Biochemist: The target is a Dabb family protein from the PVC group.

Target sequence: MIIHTVMFSLKHPAGSAEEKSFMLTAKALAMLPMVQGLQVLRQVSEKCEYDFALSMQFADQSAYDAYHVHPGHVTFVEKAWKSQVEKFQEADFALYQ

Starting minibinder: SENEELQELLQQKRQAEQLKKELRSQLKENESSGGSEEEEEAFKDQIEVLEELLKWFEKAIEEEEQ

Here is the predicted structure of the unmutated complex.
């Protein structure tokens, strides 16, 4: 199991219609067959500069790799993410063994 | 089973179509309220993501129906 997380902020004003529609678009990633447990999250810590996060899980490395090349994910990155995300930090995990 | 997989794909396609309709409504509301071109482009880019998902579902449904 791989846990994929990305903390991010948006170029859109806080509470704007564009922010809300971005989150709806990100939620659509749950429709991809390899994506499990998708959560679109709001930051609640003053210690972190990122306002939001995406969290999802993949069963194994093969599912993780397939996600990155899936046309739905590729289009999300190229059309929505690159133009609308101000800054981000990715962190991916496996169970500590 | 193949029938369960097809029904799940059809349900997901309907959900993606509904979400695309919602994004188009937000785009139209933004245009009628005098929104900037940057705001319009953001909605259009988000809609394009849903269009790509729908293309994928249509192909997957065709393969399942064979």
């Amino acid at each position: 199991m791989i846990i994929h997380t990305v903390m991010f902020s948006l170029k859109h004003p806080a509470g704007s219609a564009e922010e809300k529609s971005f989150m709806l678009t990100a939620k659509a990633l749950a429709m991809l067959p390899m994506v499990q447990g998708l959560q679109v999250l709001r930051q609640v810590s003053e210690k972190c500069e990122y306002d939001f996060a995406l969290s999802m899980q993949f069963a194994d490395q093969s599912a993780y790799d397939a996600y990155h090349v899936h046309p739905g994910h590729v289009t999300f990155v190229e059309k929505a993410w690159k133009s609308q995300v101000e800054k981000f930090q990715e962190a991916d995990f496996a169970l500590y063994q | 089973s193949e029938n369960e997989e097809l029904q799940e794909l059809l349900q997901q396609k309907r959900q993606a179509e509904q979400l695309k309709k919602e994004l188009r409504s937000q785009l139209k509301e933004n245009e009628s309220s005098g929104g900037s071109e940057e705001e319009e482009e953001a909605f259009k880019d988000q809609i394009e993501v849903l269009e790509e998902l729908l293309k994928w579902f249509e192909k997957a449904i065709e393969e399942e129906e064979q």

Structural biologist: Every structure here, and every gain, loss or lack of change in binding, is computed rather than measured.

Biochemist: What does the binder mutation Glu52Val do in the first trial?

Structural biologist: It is expected to give a weaker binder, so the starting design remains the current lead. On helix 2, valine touches the target's Pro71 and Thr75 just as glutamate does, and binder Leu19 gains contact with target Ala28. Those contacts don't explain the decline, though the site may prefer a polar side chain.

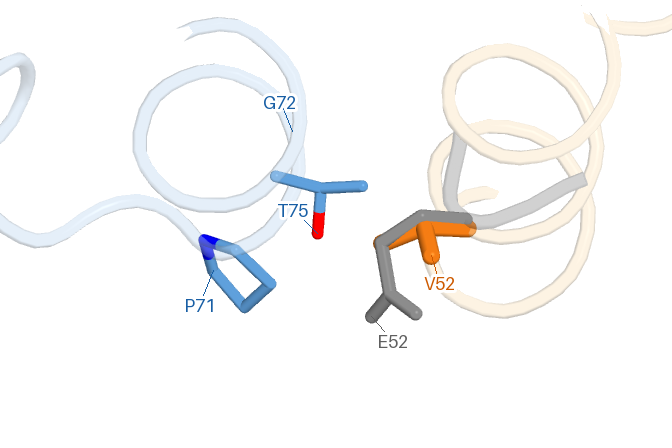
Glu52Val beside target Pro71, Gly72 and Thr75, with the old side chain gray, the new one orange and target residues blue. These views use one predicted model apiece and draw its polar contacts as dashes; the text follows the consensus of the predictions, so the two can differ.

Biochemist: What about Leu19Asp together with Val49Trp?

Structural biologist: A much weaker binder is expected, and both are dropped. Leu19, on helix 1, grazes target Leu24 and Ala28, while Val49, on helix 2, rests against target Thr25, Thr75 and Phe76. The mutant cannot be placed reliably on the target. Tryptophan may be too bulky, or aspartate may bring charge too near a nonpolar patch, but the trial doesn't separate them.

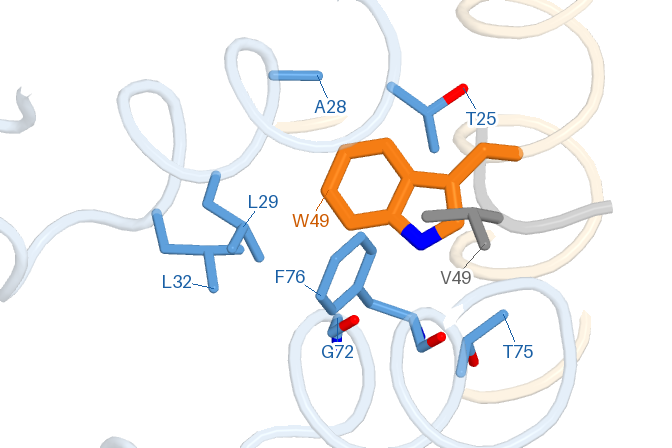
Val49Trp among target residues including Thr25, Thr75 and Phe76.

Biochemist: How does Gln46Thr with Glu52Tyr fare?

Structural biologist: This design is expected to bind far more weakly, so the current lead stands. Gln46, on helix 2, hydrogen-bonds to target Ser21 and Gln84, and Glu52 lies against target Pro71 and Thr75. There is no trustworthy model of the new contacts. Threonine might fall short of glutamine's partners, and the tyrosine ring might fit poorly.

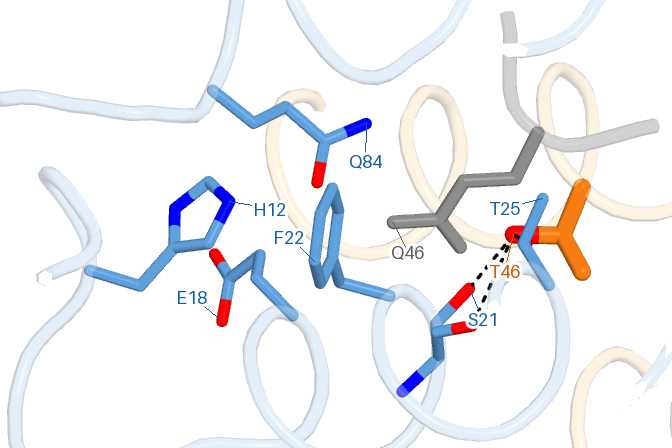
Gln46Thr near target Ser21, Thr25 and Gln84.

Biochemist: And Gln46Asp alone?

Structural biologist: That is expected to be a stronger binder, and it becomes the current lead. Aspartate keeps the hydrogen bonds to target Ser21 and Gln84 and the contact with Thr25. It gives up packing against Ser21, and binder Ala42 loses its backbone hydrogen bond to target Gln84. A short, charged acceptor plausibly makes the retained bonds more favorable, with less flexibility to lose on binding.

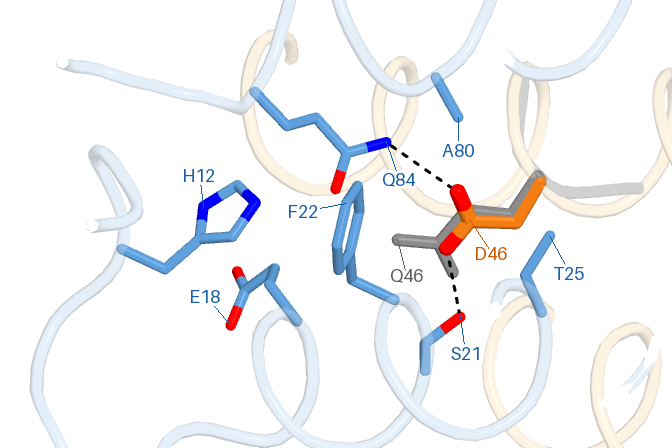
Gln46Asp with target Ser21, Thr25 and Gln84 around it.

Biochemist: With Asp46 in place, what does Leu23Phe do?

Structural biologist: Binding is expected to weaken, so leucine stays. From helix 1, leucine touches target Ser21, whereas phenylalanine also reaches target Leu24. Meanwhile, binder Leu53 loses contact with target Gly72. The larger ring may shift how the helices sit, costing more than its added contact returns.

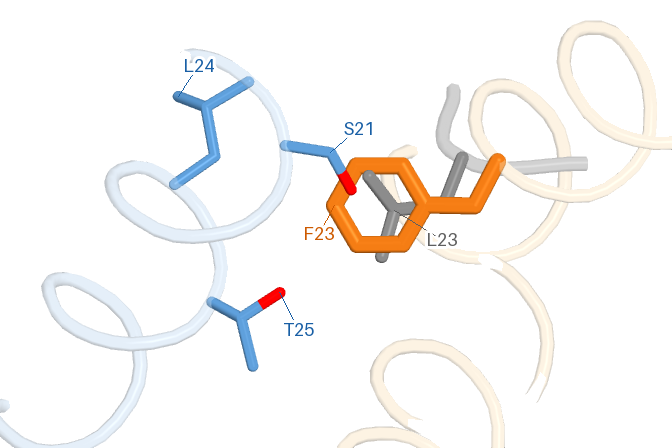
Leu23Phe beside target Ser21, Leu24 and Thr25.

Biochemist: What happens with Phe43Val?

Structural biologist: The expected result is a much weaker binder, which is set aside. The phenylalanine on helix 2 covers target Ala17, Glu18 and Ser21, but valine only brushes Ser21. Binder Gln26 gains a hydrogen bond to the backbone of target Ala17, apparently too little to replace the broad surface of the ring.

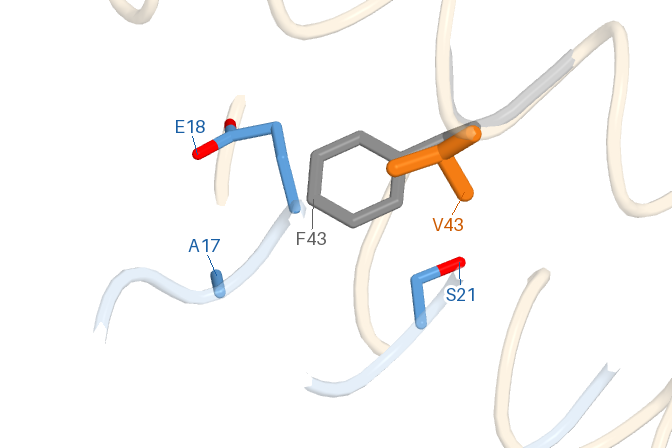
Phe43Val opposite target Ala17, Glu18 and Ser21.

Biochemist: What comes of combining Gln12Arg, Glu22Gln and Glu39Ala?

Structural biologist: Together they are expected to make a stronger binder, and all three enter the current lead. On helix 1, Gln12 hardly reaches target Met31, whereas arginine lies against it and hydrogen-bonds to the backbone of Met31 and Leu32. Position 22 skims target Leu24 either way. On helix 2, Ala39 keeps contact with target Glu18 while removing a negative charge beside it.

Elsewhere, binder Gln15, Leu23 and Gln26 gain contacts, while Ala16, Leu19 and Leu53 lose some. The new hydrogen bonds and reduced repulsion are both plausible causes, but no single mutation can take the credit.

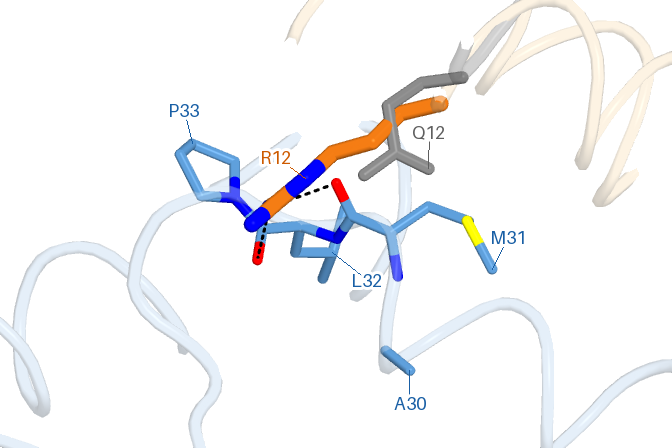
Gln12Arg near target Ala30, Met31, Leu32 and Pro33.

Biochemist: How about Val49Ala plus Phe57Trp?

Structural biologist: Expected binding falls sharply, and neither is kept. Alanine scarcely reaches target Thr25, Thr75 and Phe76, where valine sits snugly. Further along helix 2, either ring at position 57 touches target Met31. Nearby contacts also shift, with binder Leu50 leaving target Ala28. An underfilled space at position 49 is a reasonable suspect, although tryptophan may contribute.

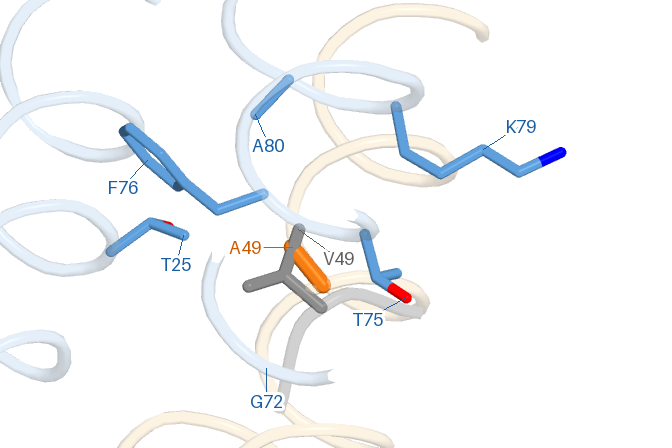
Val49Ala facing target Thr25, Thr75, Phe76 and Ala80.

Biochemist: And the trial with Ala39Asn, Val49Leu and Leu53Met?

Structural biologist: It is expected to yield a far weaker binder, leaving the current lead unchanged. Before mutation, Ala39 touches target Glu18, Val49 meets target Thr25, Thr75 and Phe76, and Leu53 touches target Met31. The mutant's placement is too uncertain to read contacts from. Leucine might crowd the valine site, but any of the three could be responsible.

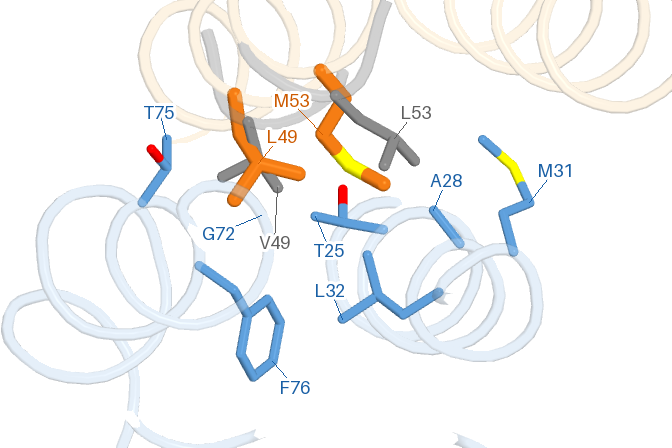
Val49Leu and Leu53Met with target residues including Thr25, Met31, Thr75 and Phe76.

Biochemist: What does Gln26Ser do?

Structural biologist: Binding is expected to stay about the same, and glutamine is retained. Gln26, on helix 1, leans on target Ser21, while the shorter serine finds no lasting partner. Binder Leu53 also trades target Met31 for Leu32 and Gly72. The glutamine contact seems dispensable, or else that rearrangement offsets its loss.

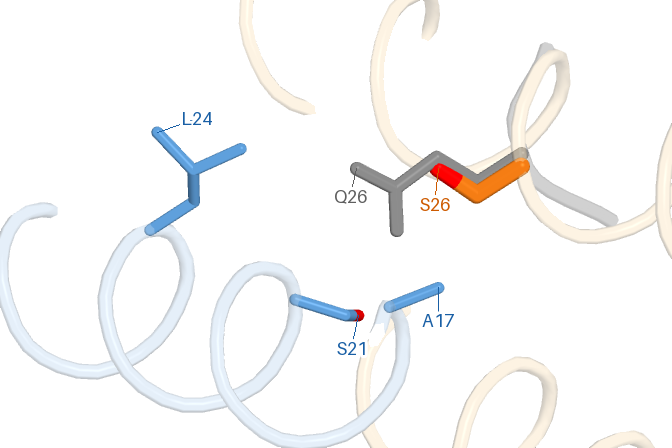
Gln26Ser near target Ala17, Ser21 and Leu24.

Biochemist: What about Glu52Tyr by itself?

Structural biologist: A much weaker binder is expected, so glutamate stays. Tyrosine keeps contact with target Thr75 but loses Pro71. Binder Leu50 also comes away from target Thr25 and Ala28, and binder Leu53 from target Met31. This suggests that the large ring disturbs packing along helix 2.

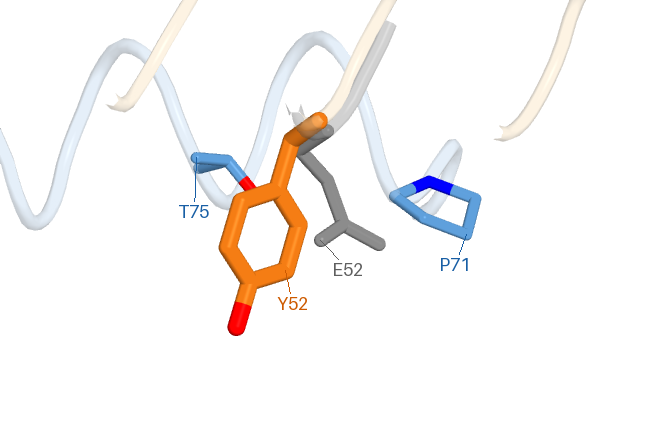
Glu52Tyr beside target Pro71 and Thr75.

Biochemist: And Glu52His?

Structural biologist: It is expected to be a comparable binder and isn't adopted. Like tyrosine, histidine keeps target Thr75 and loses Pro71, but the rest of the interface holds. Losing the proline contact is therefore unlikely to explain the tyrosine result alone, and a smaller polar ring seems to fit.

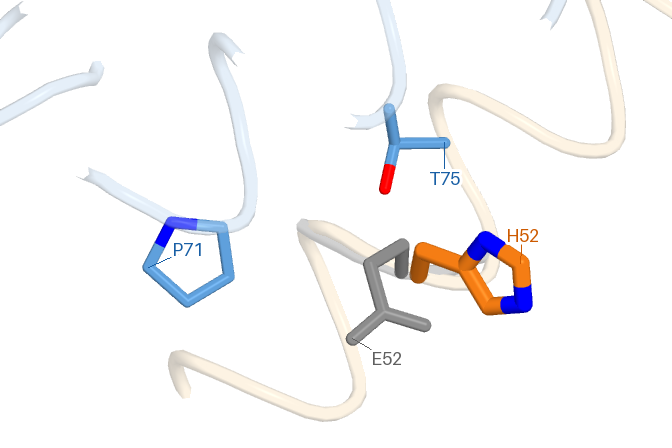
Glu52His next to target Pro71 and Thr75.

Biochemist: How does Leu53Phe turn out?

Structural biologist: Little change in binding is expected, so the current lead stands. Leucine touches target Met31, and phenylalanine extends that to Ala28, Leu29, Leu32 and Gly72. However, binder Leu50 loses target Thr25 and Ala28, and binder Gln26 loses target Ser21. The ring appears to gain its contacts at the expense of others.

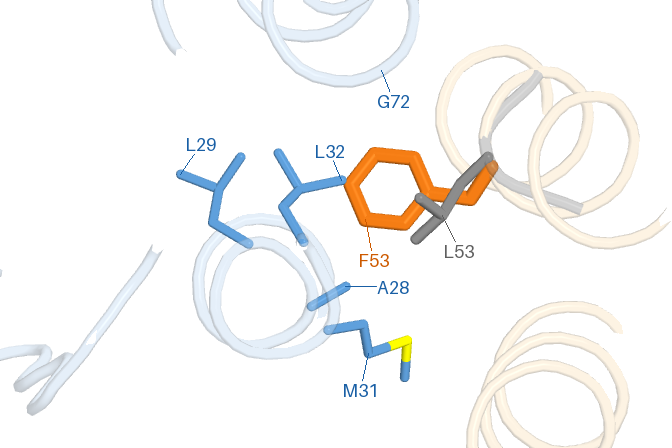
Leu53Phe among target Ala28, Leu29, Met31, Leu32 and Gly72.

Biochemist: What follows from Arg12Leu?

Structural biologist: The design is expected to bind about as well, and arginine remains. Leucine still rests on target Met31 but cannot make arginine's hydrogen bonds to the target backbone. Among other shifts, binder Asp45 gains a hydrogen bond to target Ser83, and binder Gln15 leaves Met31. Arginine's bonds may add little, or the other changes may compensate.

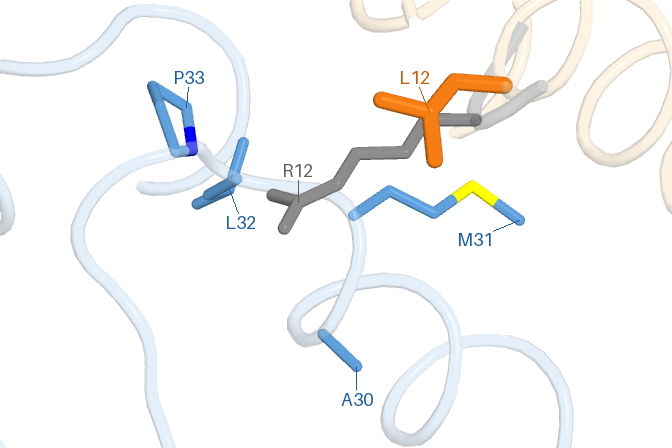
Arg12Leu near target Met31, Leu32 and Pro33.

Biochemist: What does Leu19Ile do?

Structural biologist: A stronger binder is expected, and this becomes the current lead. Leucine contacts target Ala28, while isoleucine spans both Leu24 and Ala28. Binder Gln22 also settles against target Leu24. Since leucine and isoleucine are the same size, branching closer to the backbone probably matches this nonpolar patch better.

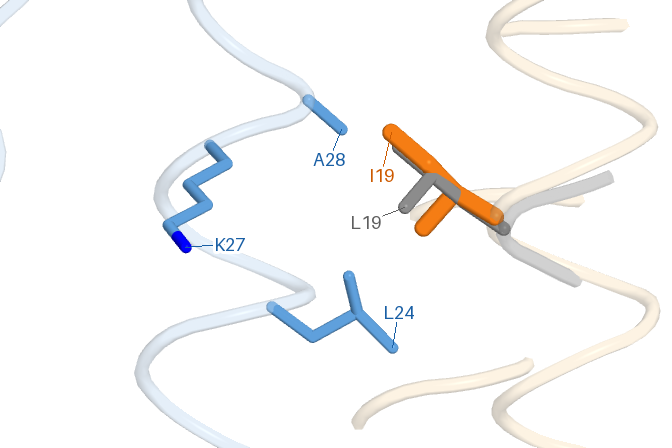
Leu19Ile opposite target Leu24, Lys27 and Ala28.

Biochemist: On that background, what about Glu52Thr?

Structural biologist: Expected binding is essentially unchanged, so Glu52 stays. Threonine preserves the contacts with target Pro71 and Thr75 and adds a hydrogen bond to Thr75, which may merely replace one to water. Since the similarly shaped valine fares worse in the starting design, this position seems to suit polar side chains less bulky than tyrosine.

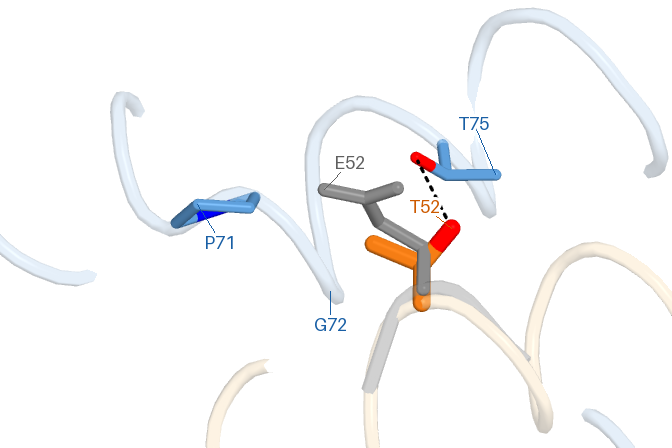
Glu52Thr beside target Pro71, Gly72 and Thr75.

Biochemist: How does Asp45Glu with Leu50Asn fare?

Structural biologist: The pair is expected to produce a much weaker binder and is discarded. On helix 2, glutamate keeps aspartate's contact with target Lys79 and adds hydrogen bonds to Ser83 and Gln84. Asparagine, though, only grazes target Thr25 and Ala28, which leucine covers. Lost nonpolar packing may outweigh the added hydrogen bonds, but neither mutation is tested alone.

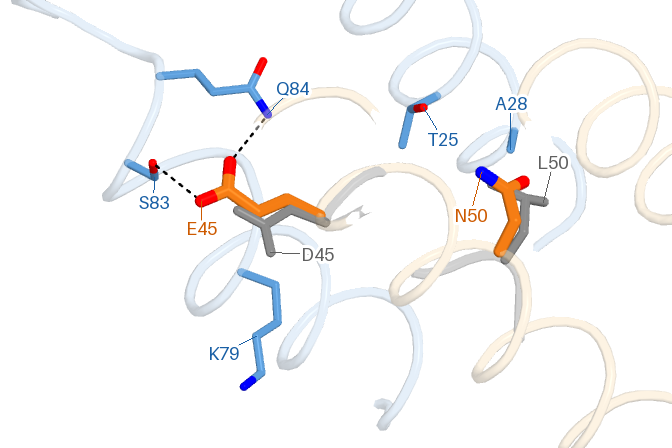
Asp45Glu and Leu50Asn with target Thr25, Ala28, Lys79, Ser83 and Gln84.

Biochemist: What about Gln26Ile with Leu53Ile?

Structural biologist: This is expected to be a stronger binder, and both are carried forward. Ile26 keeps glutamine's contact with target Ser21, while position 53 moves from target Met31 to Ala28 and Leu32. Binder Asp46 also regains packing against target Ser21. The branched nonpolar side chains may seat the helices better, although their separate contributions are unknown.

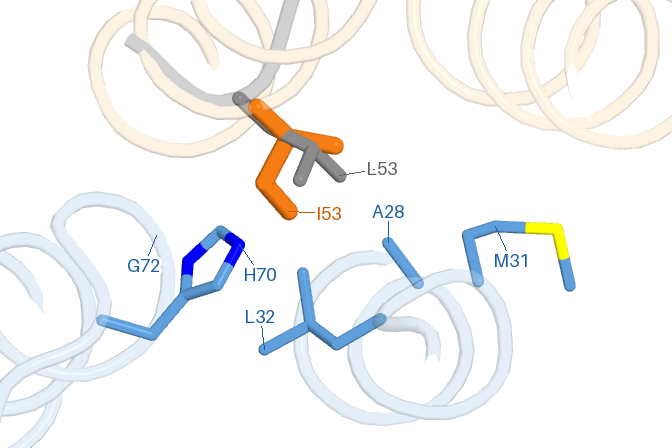
Leu53Ile near target Ala28, Met31 and Leu32.

Biochemist: Which design is best overall?

Structural biologist: That one, which is expected to be a far stronger binder than the start and has a confidently predicted interface. It carries Gln12Arg, Leu19Ile, Glu22Gln, Gln26Ile, Glu39Ala, Gln46Asp and Leu53Ile.

Final sequence: SENEELQELLQRKRQAEQIKKQLRSILKENESSGGSEEAEEAFKDDIEVLEEILKWFEKAIEEEEQ

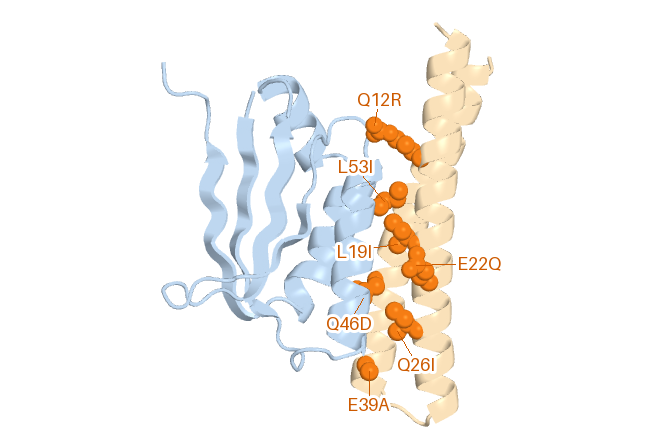
The whole final complex, with the target pale blue, the binder pale orange and side chains that differ from the start as orange spheres.

Biochemist: So what does this target want from a binder?

Structural biologist: The predictions favor closely fitted nonpolar side chains along the target helix that includes Ala17 through Met31. The clearest cases are a broad ring at binder position 43, isoleucine at 19, and leucine over phenylalanine at 23. Binder Val49, Leu50, Ile26 and Ile53 also belong to the favored surface, though their support comes from combined mutations.

Among polar contacts, the predictions favor binder Asp46 bridging target Ser21 and Gln84, and accept glutamate, histidine or threonine at binder position 52. Arginine or leucine at 12 serves against target Met31, and an uncharged Ala39 may help beside target Glu18. Binder Glu48 forms a salt bridge with target Lys79, and binder Trp56 hydrogen-bonds to target His70, but no trial tests either.

The predictions argue against valine at binder position 43 and valine or tyrosine at 52. Less directly, they discourage resizing Val49 or putting polar residues at 19 and 50. Extra contacts alone often bring no expected gain, so a new side chain is best judged by how its neighbors fit as well.